The target is a type II toxin-antitoxin system death-on-curing family toxin.

Target sequence: MSEPHWIARNVADAIHQDQLKRHGGRAGVRDENAIESALARPRNKFSYSMRAKVWELAAAYGYGLARNHGYTDGNKRVAFAVMYTFLGLNGWHLRVSEPEVVVVVTDLAAGEITEPALAKWLKAHGVPEKG

Starting nanobody binder, numbered sequentially: QVQLQESGGGLVQAGGSLRLSCAKSGRSLISYFIGWFRQAPGKEREFVAAIDGLSLETNYADSVKGRFTILRDKGMNTAYLQMNSLEPEDTAVYYCAARRLKRGGSGEYDFWGQGTQVTVSS

Predicted starting complex, target first:
């Protein structure tokens, strides 16, 4: 695929602040390197495999953010919101219920969902945005 | 600990339909592969159908394709096996089974229900 539109650190932080406003939680960064590593994960995957699909790159964001726990609070919500935003920037919309999202990100953070399984989930619920 | 409970078995005439349910205790099915197996008297247990609880991808034994459908409910704690066009050869004890997605693609099923009898009369 062609190079996608990436989520920059300032966009991830804005998403984090928005999630705190909507759902509560303490502001702040617990581990700077954890956030940077999570945001680098999809870029690194793309550089090693130009055949990486958009949902595989989105899954790399979500997996890294949920597993690395770089923000003080809201890491699960940020992981989903970043995946959703990345897909939207790159022509895809997720059609999935909020209860299912909660279960998925909870299980992801607990280590029950692998990154490839997360990518399959995104593919299964992704629909192309209208041109 | 995963506990699985089958229901919906019974006696049905050839050509009829039956719907089996597999309820999982506790948390949802979303992080599991859910499978249906069956064992007729004097035969080995055989695969019938499976669903990936997360992606909803399905797989069927050739003997049931087009007649049976495996589903996961929207509440994410029950899987179903819809069985149509039943024949006497479908008579068996039907078992629900589960394995975690994180185990990878070649794992055996770790959790099994007690089975439910399906009897198809001519």
């Amino acid at each position: 695929m062609s190079e996608p539109h990436w989520i920059a650190r300032n966009v991830a932080d804005a998403i984090h602040q928005d999630q705190l406003k909507r759902h509560g939680g303490r502001a702040g960064v617990r581990d700077e390197n954890a956030i940077e590593s999570a945001l680098a994960r999809p870029r690194n995957k793309f550089s090693y495999s130009m055949r990486a699909k958009v949902w595989e790159l989105a899954a790399a964001y979500g997996y890294g953010l949920a597993r690395n726990h770089g923000y003080t609070d809201g890491n699960k919500r940020v992981a989903f919101a970043v995946m959703y935003t990345f897909l939207g920037l790159n022509g895809w919309h997720l059609r999935v219920s909020e209860p299912e999202v909660v279960v998925v990100v909870t299980d992801l953070a607990a280590g029950e969902i692998t990154e490839p399984a997360l990518a399959k989930w995104l593919k299964a619920h992704g629909v192309p945005e209208k041109g | 600990q995963v506990q699985l409970q089958e229901s919906g078995g019974g006696l049905v005439q050839a050509g009829g339909s039956l719907r089996l349910s597999c309820a999982k205790s506790g948390r949802s099915l979303i992080s599991y592969f859910i499978g249906w197996f069956r064992q007729a008297p004097g035969k080995e247990r055989e695969f019938v159908a499976a669903i990936d609880g997360l992606s909803l991808e399905t797989n069927y034994a050739d003997s049931v394709k087009g007649r049976f459908t495996i589903l996961r409910d929207k509440g994410m704690n029950t899987a179903y096996l819809q069985m149509n066009s039943l024949e006497p050869e479908d008579t068996a004890v039907y078992y629900c089974a589960a394995r975690r997605l994180k185990r990878g693609g070649s794992g055996e099923y770790d959790f099994w229900g007690q089975g439910t009898q399906v009897t198809v009369s001519s």

All structures and binding outcomes here are computed, not measured.

In round 1, the binder takes S31T, at a CDR1 serine that hydrogen-bonds to target D107, and S55T, at a CDR2 serine resting against target K120. Would you expect binding to improve, suffer or hold?

It likely suffers badly, and the model cannot place the binder reliably. An added methyl group may crowd the hydrogen bond to D107, but either edit could be responsible.

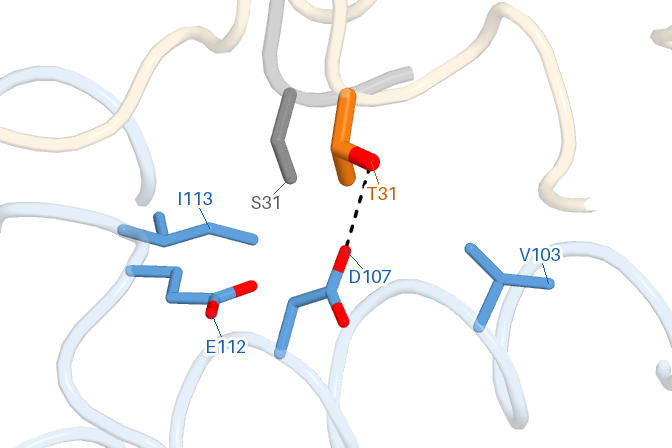
S31T near target V103, D107, E112 and I113, with the old side chain gray, the new one orange and target residues blue. Each close-up shows one of several predicted models, with close polar atoms joined by dashes; the text goes by what most predictions agree on, which may be fewer bonds.

Binder S28 grazes target V103, while I30 lies against target E100, V103 and V104. What happens with S28Y and I30Y?

Binding probably deteriorates sharply, with no dependable pose. The valine patch may lack room for a tyrosine, though the two edits are not separated.

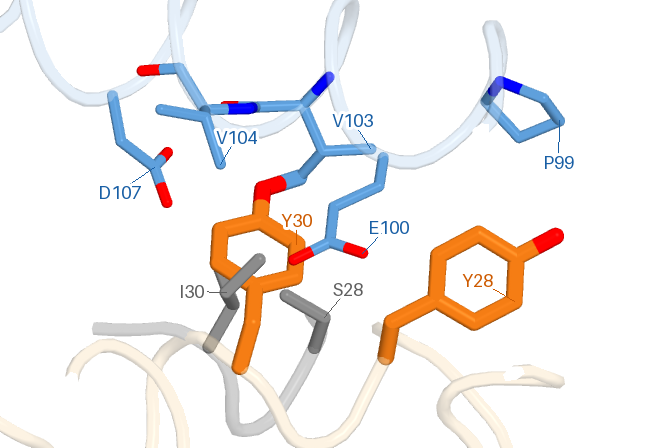
I30Y and S28Y near target E100, V103 and V104.

Is S55V alone, replacing the binder serine that touches target K120, an upgrade?

Yes, a predicted upgrade, and it is carried forward. Valine contacts target K120, W121 and A124, plausibly because a small nonpolar side chain suits lysine's hydrocarbon stem and the nearby ring. Since valine is shaped like threonine, round 1's loss may stem from S31T or from a hydroxyl at 55.

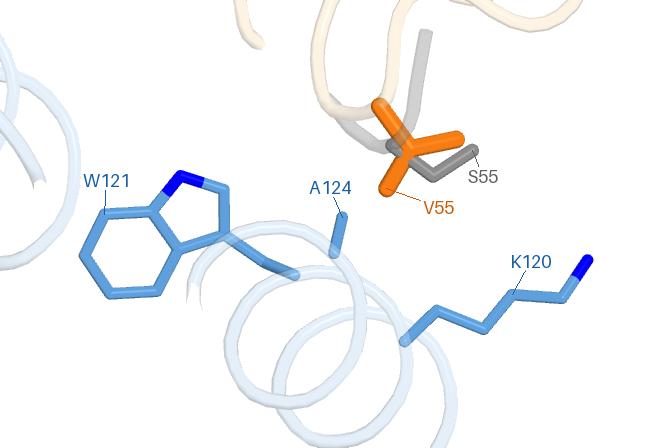
S55V beside target K120, W121 and A124.

Neither binder L29 in CDR1 nor R103 in CDR3 holds a steady target contact. Is binding lower or higher after L29I and R103D?

Higher, the model predicts, and both edits join the best design so far. Neither new residue engages the target steadily, so contacts do not explain the gain.

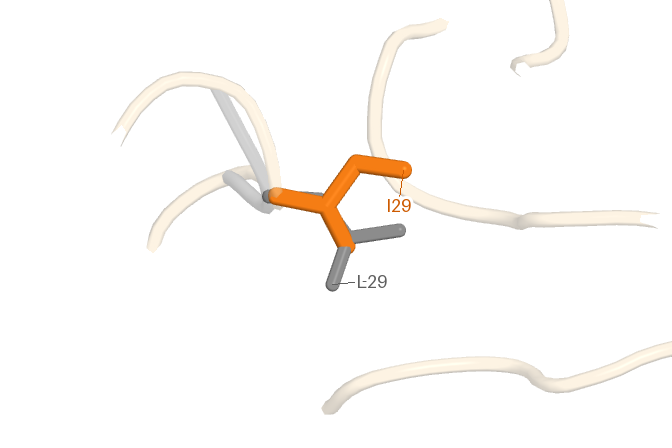
L29I, with no target residue close enough to draw.

In CDR3, binder K102 leans on target E112 and forms a salt bridge with it, while E108 has no lasting contact. Do K102G and E108G together help, harm or preserve binding?

They likely harm it greatly, leaving the pose uncertain. Glycine cannot pair with E112, and two new glycines may also loosen the loop.

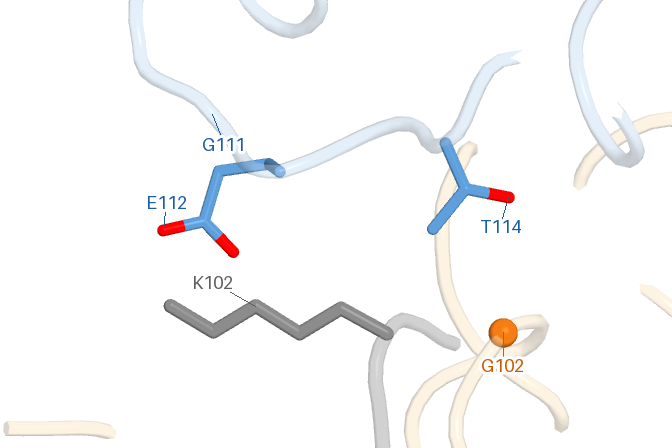
K102G near target G111, E112 and T114.

Binder E57 in CDR2 only brushes target K120 at this stage, and K102 pairs with target E112. How does binding respond to E57T with K102N?

It probably weakens. T57 makes no steady contact, while N102 hydrogen-bonds to the backbone of target G111 and touches T114. These contacts may not repay the loss of charges that complement the target.

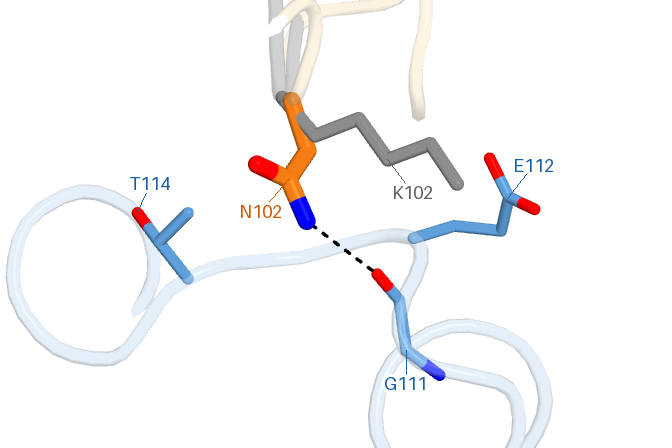
K102N beside target G111, E112 and T114.

Binder L54 in CDR2 nestles against target I113, A117 and W121. Is L54W an upgrade?

No, a large predicted downgrade, with no trustworthy pose. The site is hydrophobic, but tryptophan's rigid double ring may not fit where leucine does.

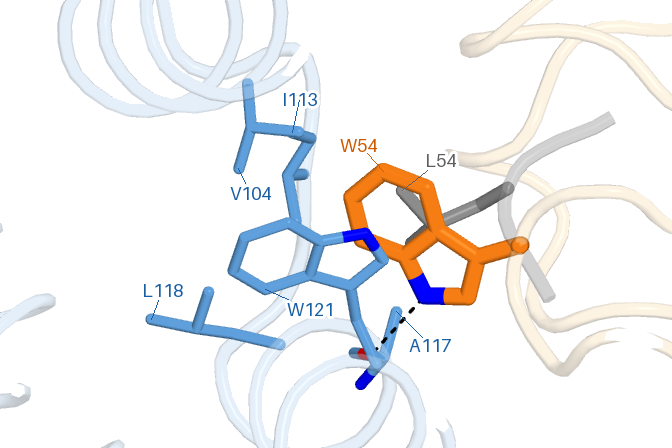
L54W among target V104, I113, A117, L118 and W121.

Round 8 combines L54H, at the binder's contact with target I113, A117 and W121, and R100Q, at a CDR3 arginine salt-bridged to target E112. Is binding lower or higher?

Much lower in the prediction, and the binder finds no convincing placement. A polar ring may suit the hydrophobic site poorly, and glutamine gives up the charge pair. Their shares of the loss are unknown.

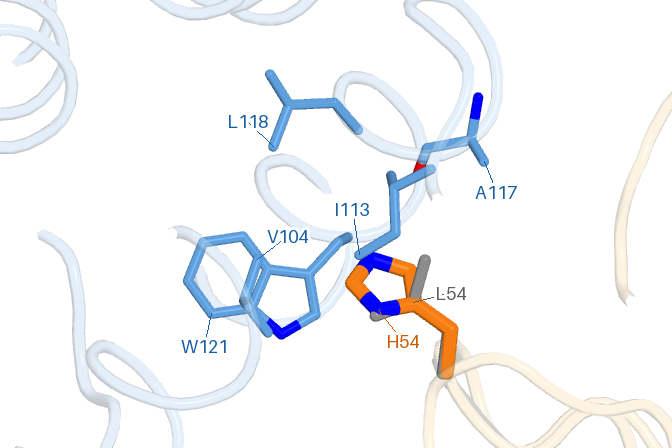
L54H laid onto the earlier design's pose, near target I113, A117 and W121.

Would L54F, replacing the binder leucine against target I113, A117 and W121, strengthen, weaken or maintain binding?

It likely weakens it severely, and the pose is again unreliable. Phenylalanine is thoroughly nonpolar, so this result and L54W suggest that the site needs leucine's size and shape as well as its hydrophobicity.

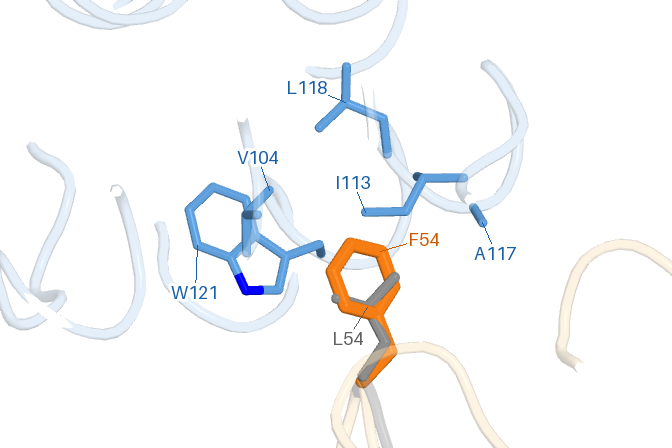
L54F among target V104, I113, A117, L118 and W121.

Binder S28 lightly touches target V103, and D52 in CDR2 has no persistent contact. What do S28G and D52N do to binding?

It probably improves, and both edits are kept. Neither new residue holds a target contact, but binder R27 now rests against target T106. Glycine might let CDR1 settle differently, or removing a negative charge might help near this acidic surface. Neither edit is tested alone.

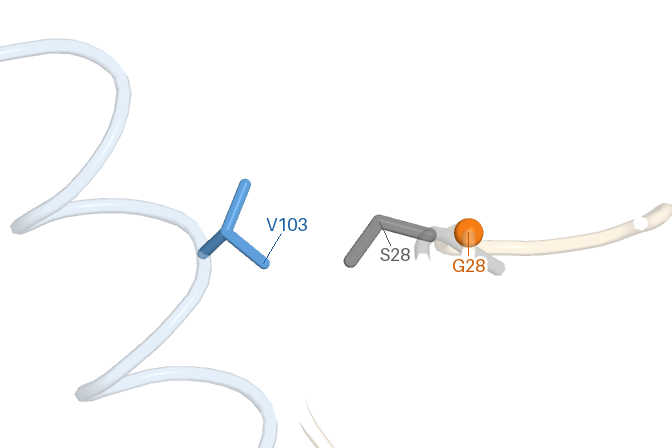
S28G near target V103.

In the best design so far, binder E57 forms a salt bridge with target K120. Is E57Y an upgrade?

No, it is predicted to be a steep downgrade. Tyrosine makes no steady target contact, so the charge pair seems to be lost with nothing in return.

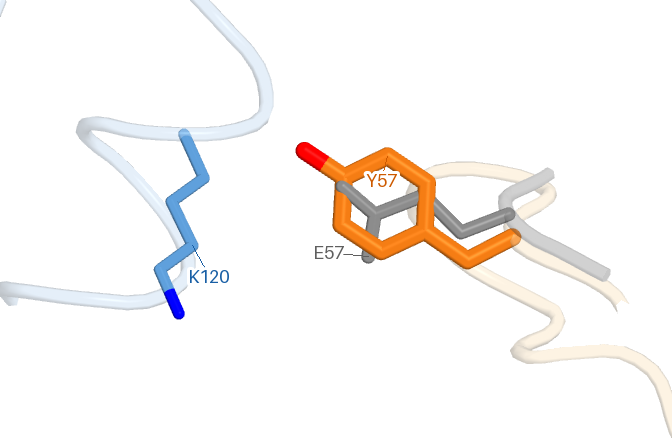
E57Y near target K120.

Binder K102 now lies against target E112 without a salt bridge. Is binding lower or higher after K102H?

Far lower, as modelled. Histidine still touches E112, so the contacts alone do not account for the drop. Lysine's reach and positive charge may matter even without a close pairing, which would also fit the glycine and asparagine results.

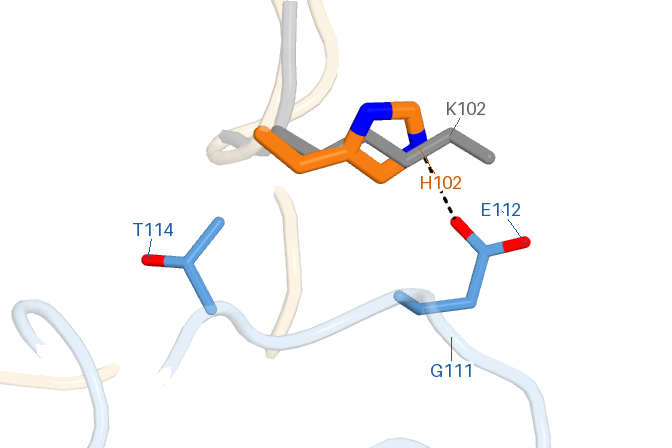
K102H beside target G111, E112 and T114.

Do you expect E57W, at the binder's salt bridge to target K120, to improve, impair or maintain binding?

It likely impairs it heavily. A tryptophan ring can lie against a lysine, but this one finds no lasting contact. As with threonine and tyrosine, the missing negative charge is a plausible cause.

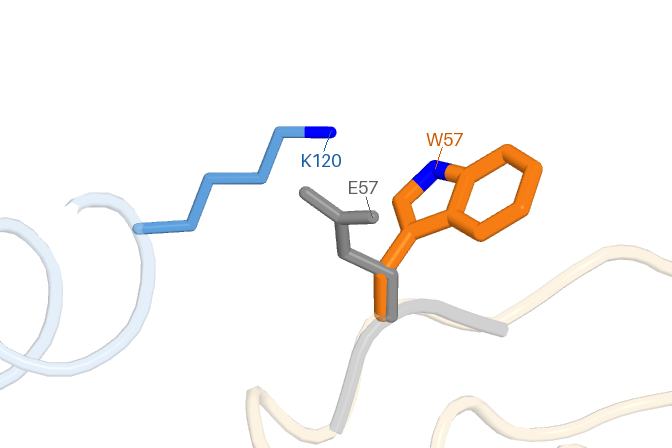
E57W near target K120.

Binder I29 makes no steady contact with the target. What becomes of binding with I29F?

It probably declines. Phenylalanine does not engage the target either, so any cause is likely indirect, perhaps a bulky ring shifting CDR1 and its contact residues.

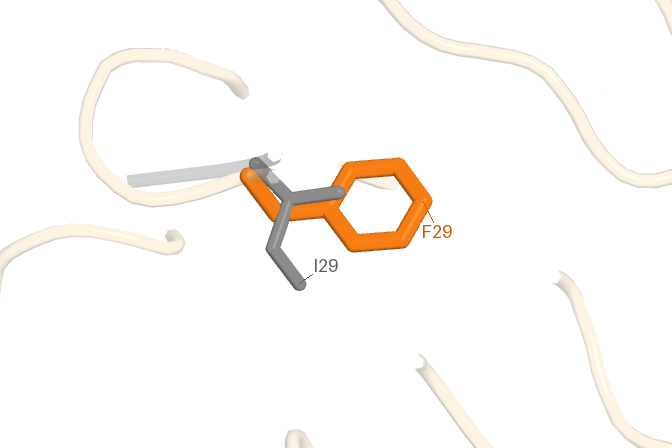
I29F, with no target residue close enough to draw.

Binder I30 covers target E100, V103 and V104, and S31 hydrogen-bonds to target D107. Is I30T with S31M an upgrade?

No, a major predicted downgrade, without a credible pose. Threonine offers the valines less nonpolar surface, and methionine lacks serine's hydroxyl, so either edit could explain it.

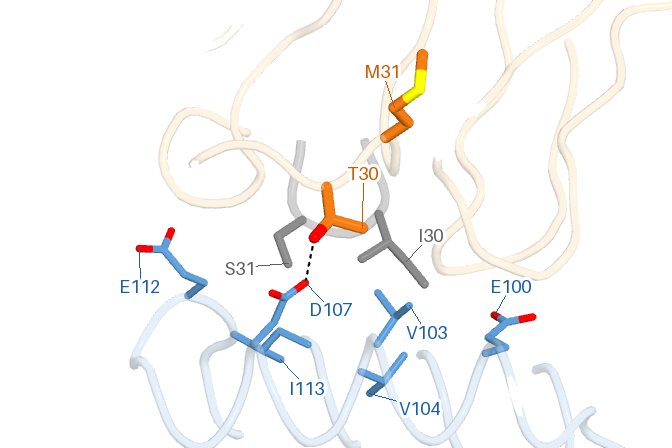
I30T and S31M near target E100, V103, V104 and D107.

Binder L54 sits against target I113, A117 and W121, and R100 pairs with target E112. Is binding lower or higher after L54K and R100Q?

It is computed to be far lower, and the placement is uncertain. Lysine would bring a charge into a hydrophobic site while glutamine removes a salt bridge. R100Q is never tried alone, so its own cost is unknown.

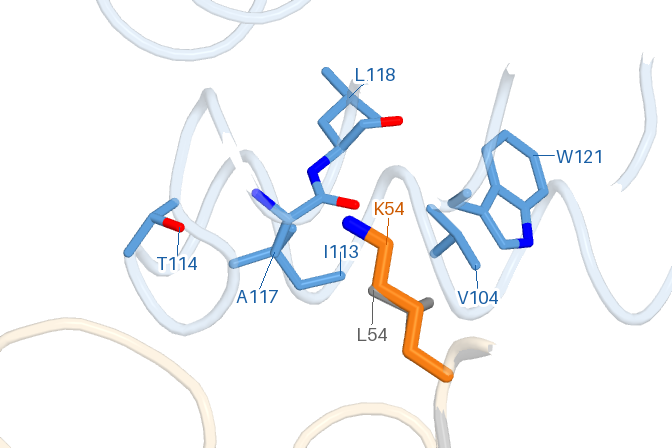
L54K laid onto the earlier design's pose, near target I113, A117 and W121.

Which design comes out best overall?

The one from round 10, carrying S28G, L29I, D52N, S55V and R103D. It is predicted to bind far better than the starting nanobody, with a confidently modelled interface.

Final sequence: QVQLQESGGGLVQAGGSLRLSCAKSGRGIISYFIGWFRQAPGKEREFVAAINGLVLETNYADSVKGRFTILRDKGMNTAYLQMNSLEPEDTAVYYCAARRLKDGGSGEYDFWGQGTQVTVSS

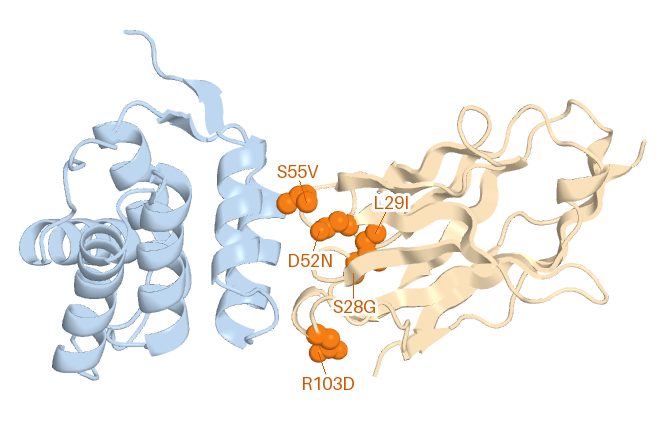
The whole final complex, with the target pale blue, the binder pale orange and side chains that differ from the start as orange spheres.

So what does this target want from a binder?

The predictions favor compact aliphatic side chains on its helices: binder I30 against target V103 and V104, L54 against I113, A117 and W121, and V55 against K120 and W121. Framework M76 adds packing with target P99 and E100.

Around these, they favor complementary polar groups. Binder R27 and the small hydroxyl of S31 meet target D107, R100 and K102 face target E112, framework R72 pairs with target E100, and acidic E57 pairs with target K120. Single edits support the choices at 54, 55, 57 and 102, while the rest lean on paired edits or modelled contacts.

The predictions argue against aromatic rings at binder positions 29, 54 and 57, against giving up the charge at 57 or 102, and, less directly, against disturbing I30 and S31. The modelled gains come from one small nonpolar replacement at the interface and from paired edits at positions with little or no target contact.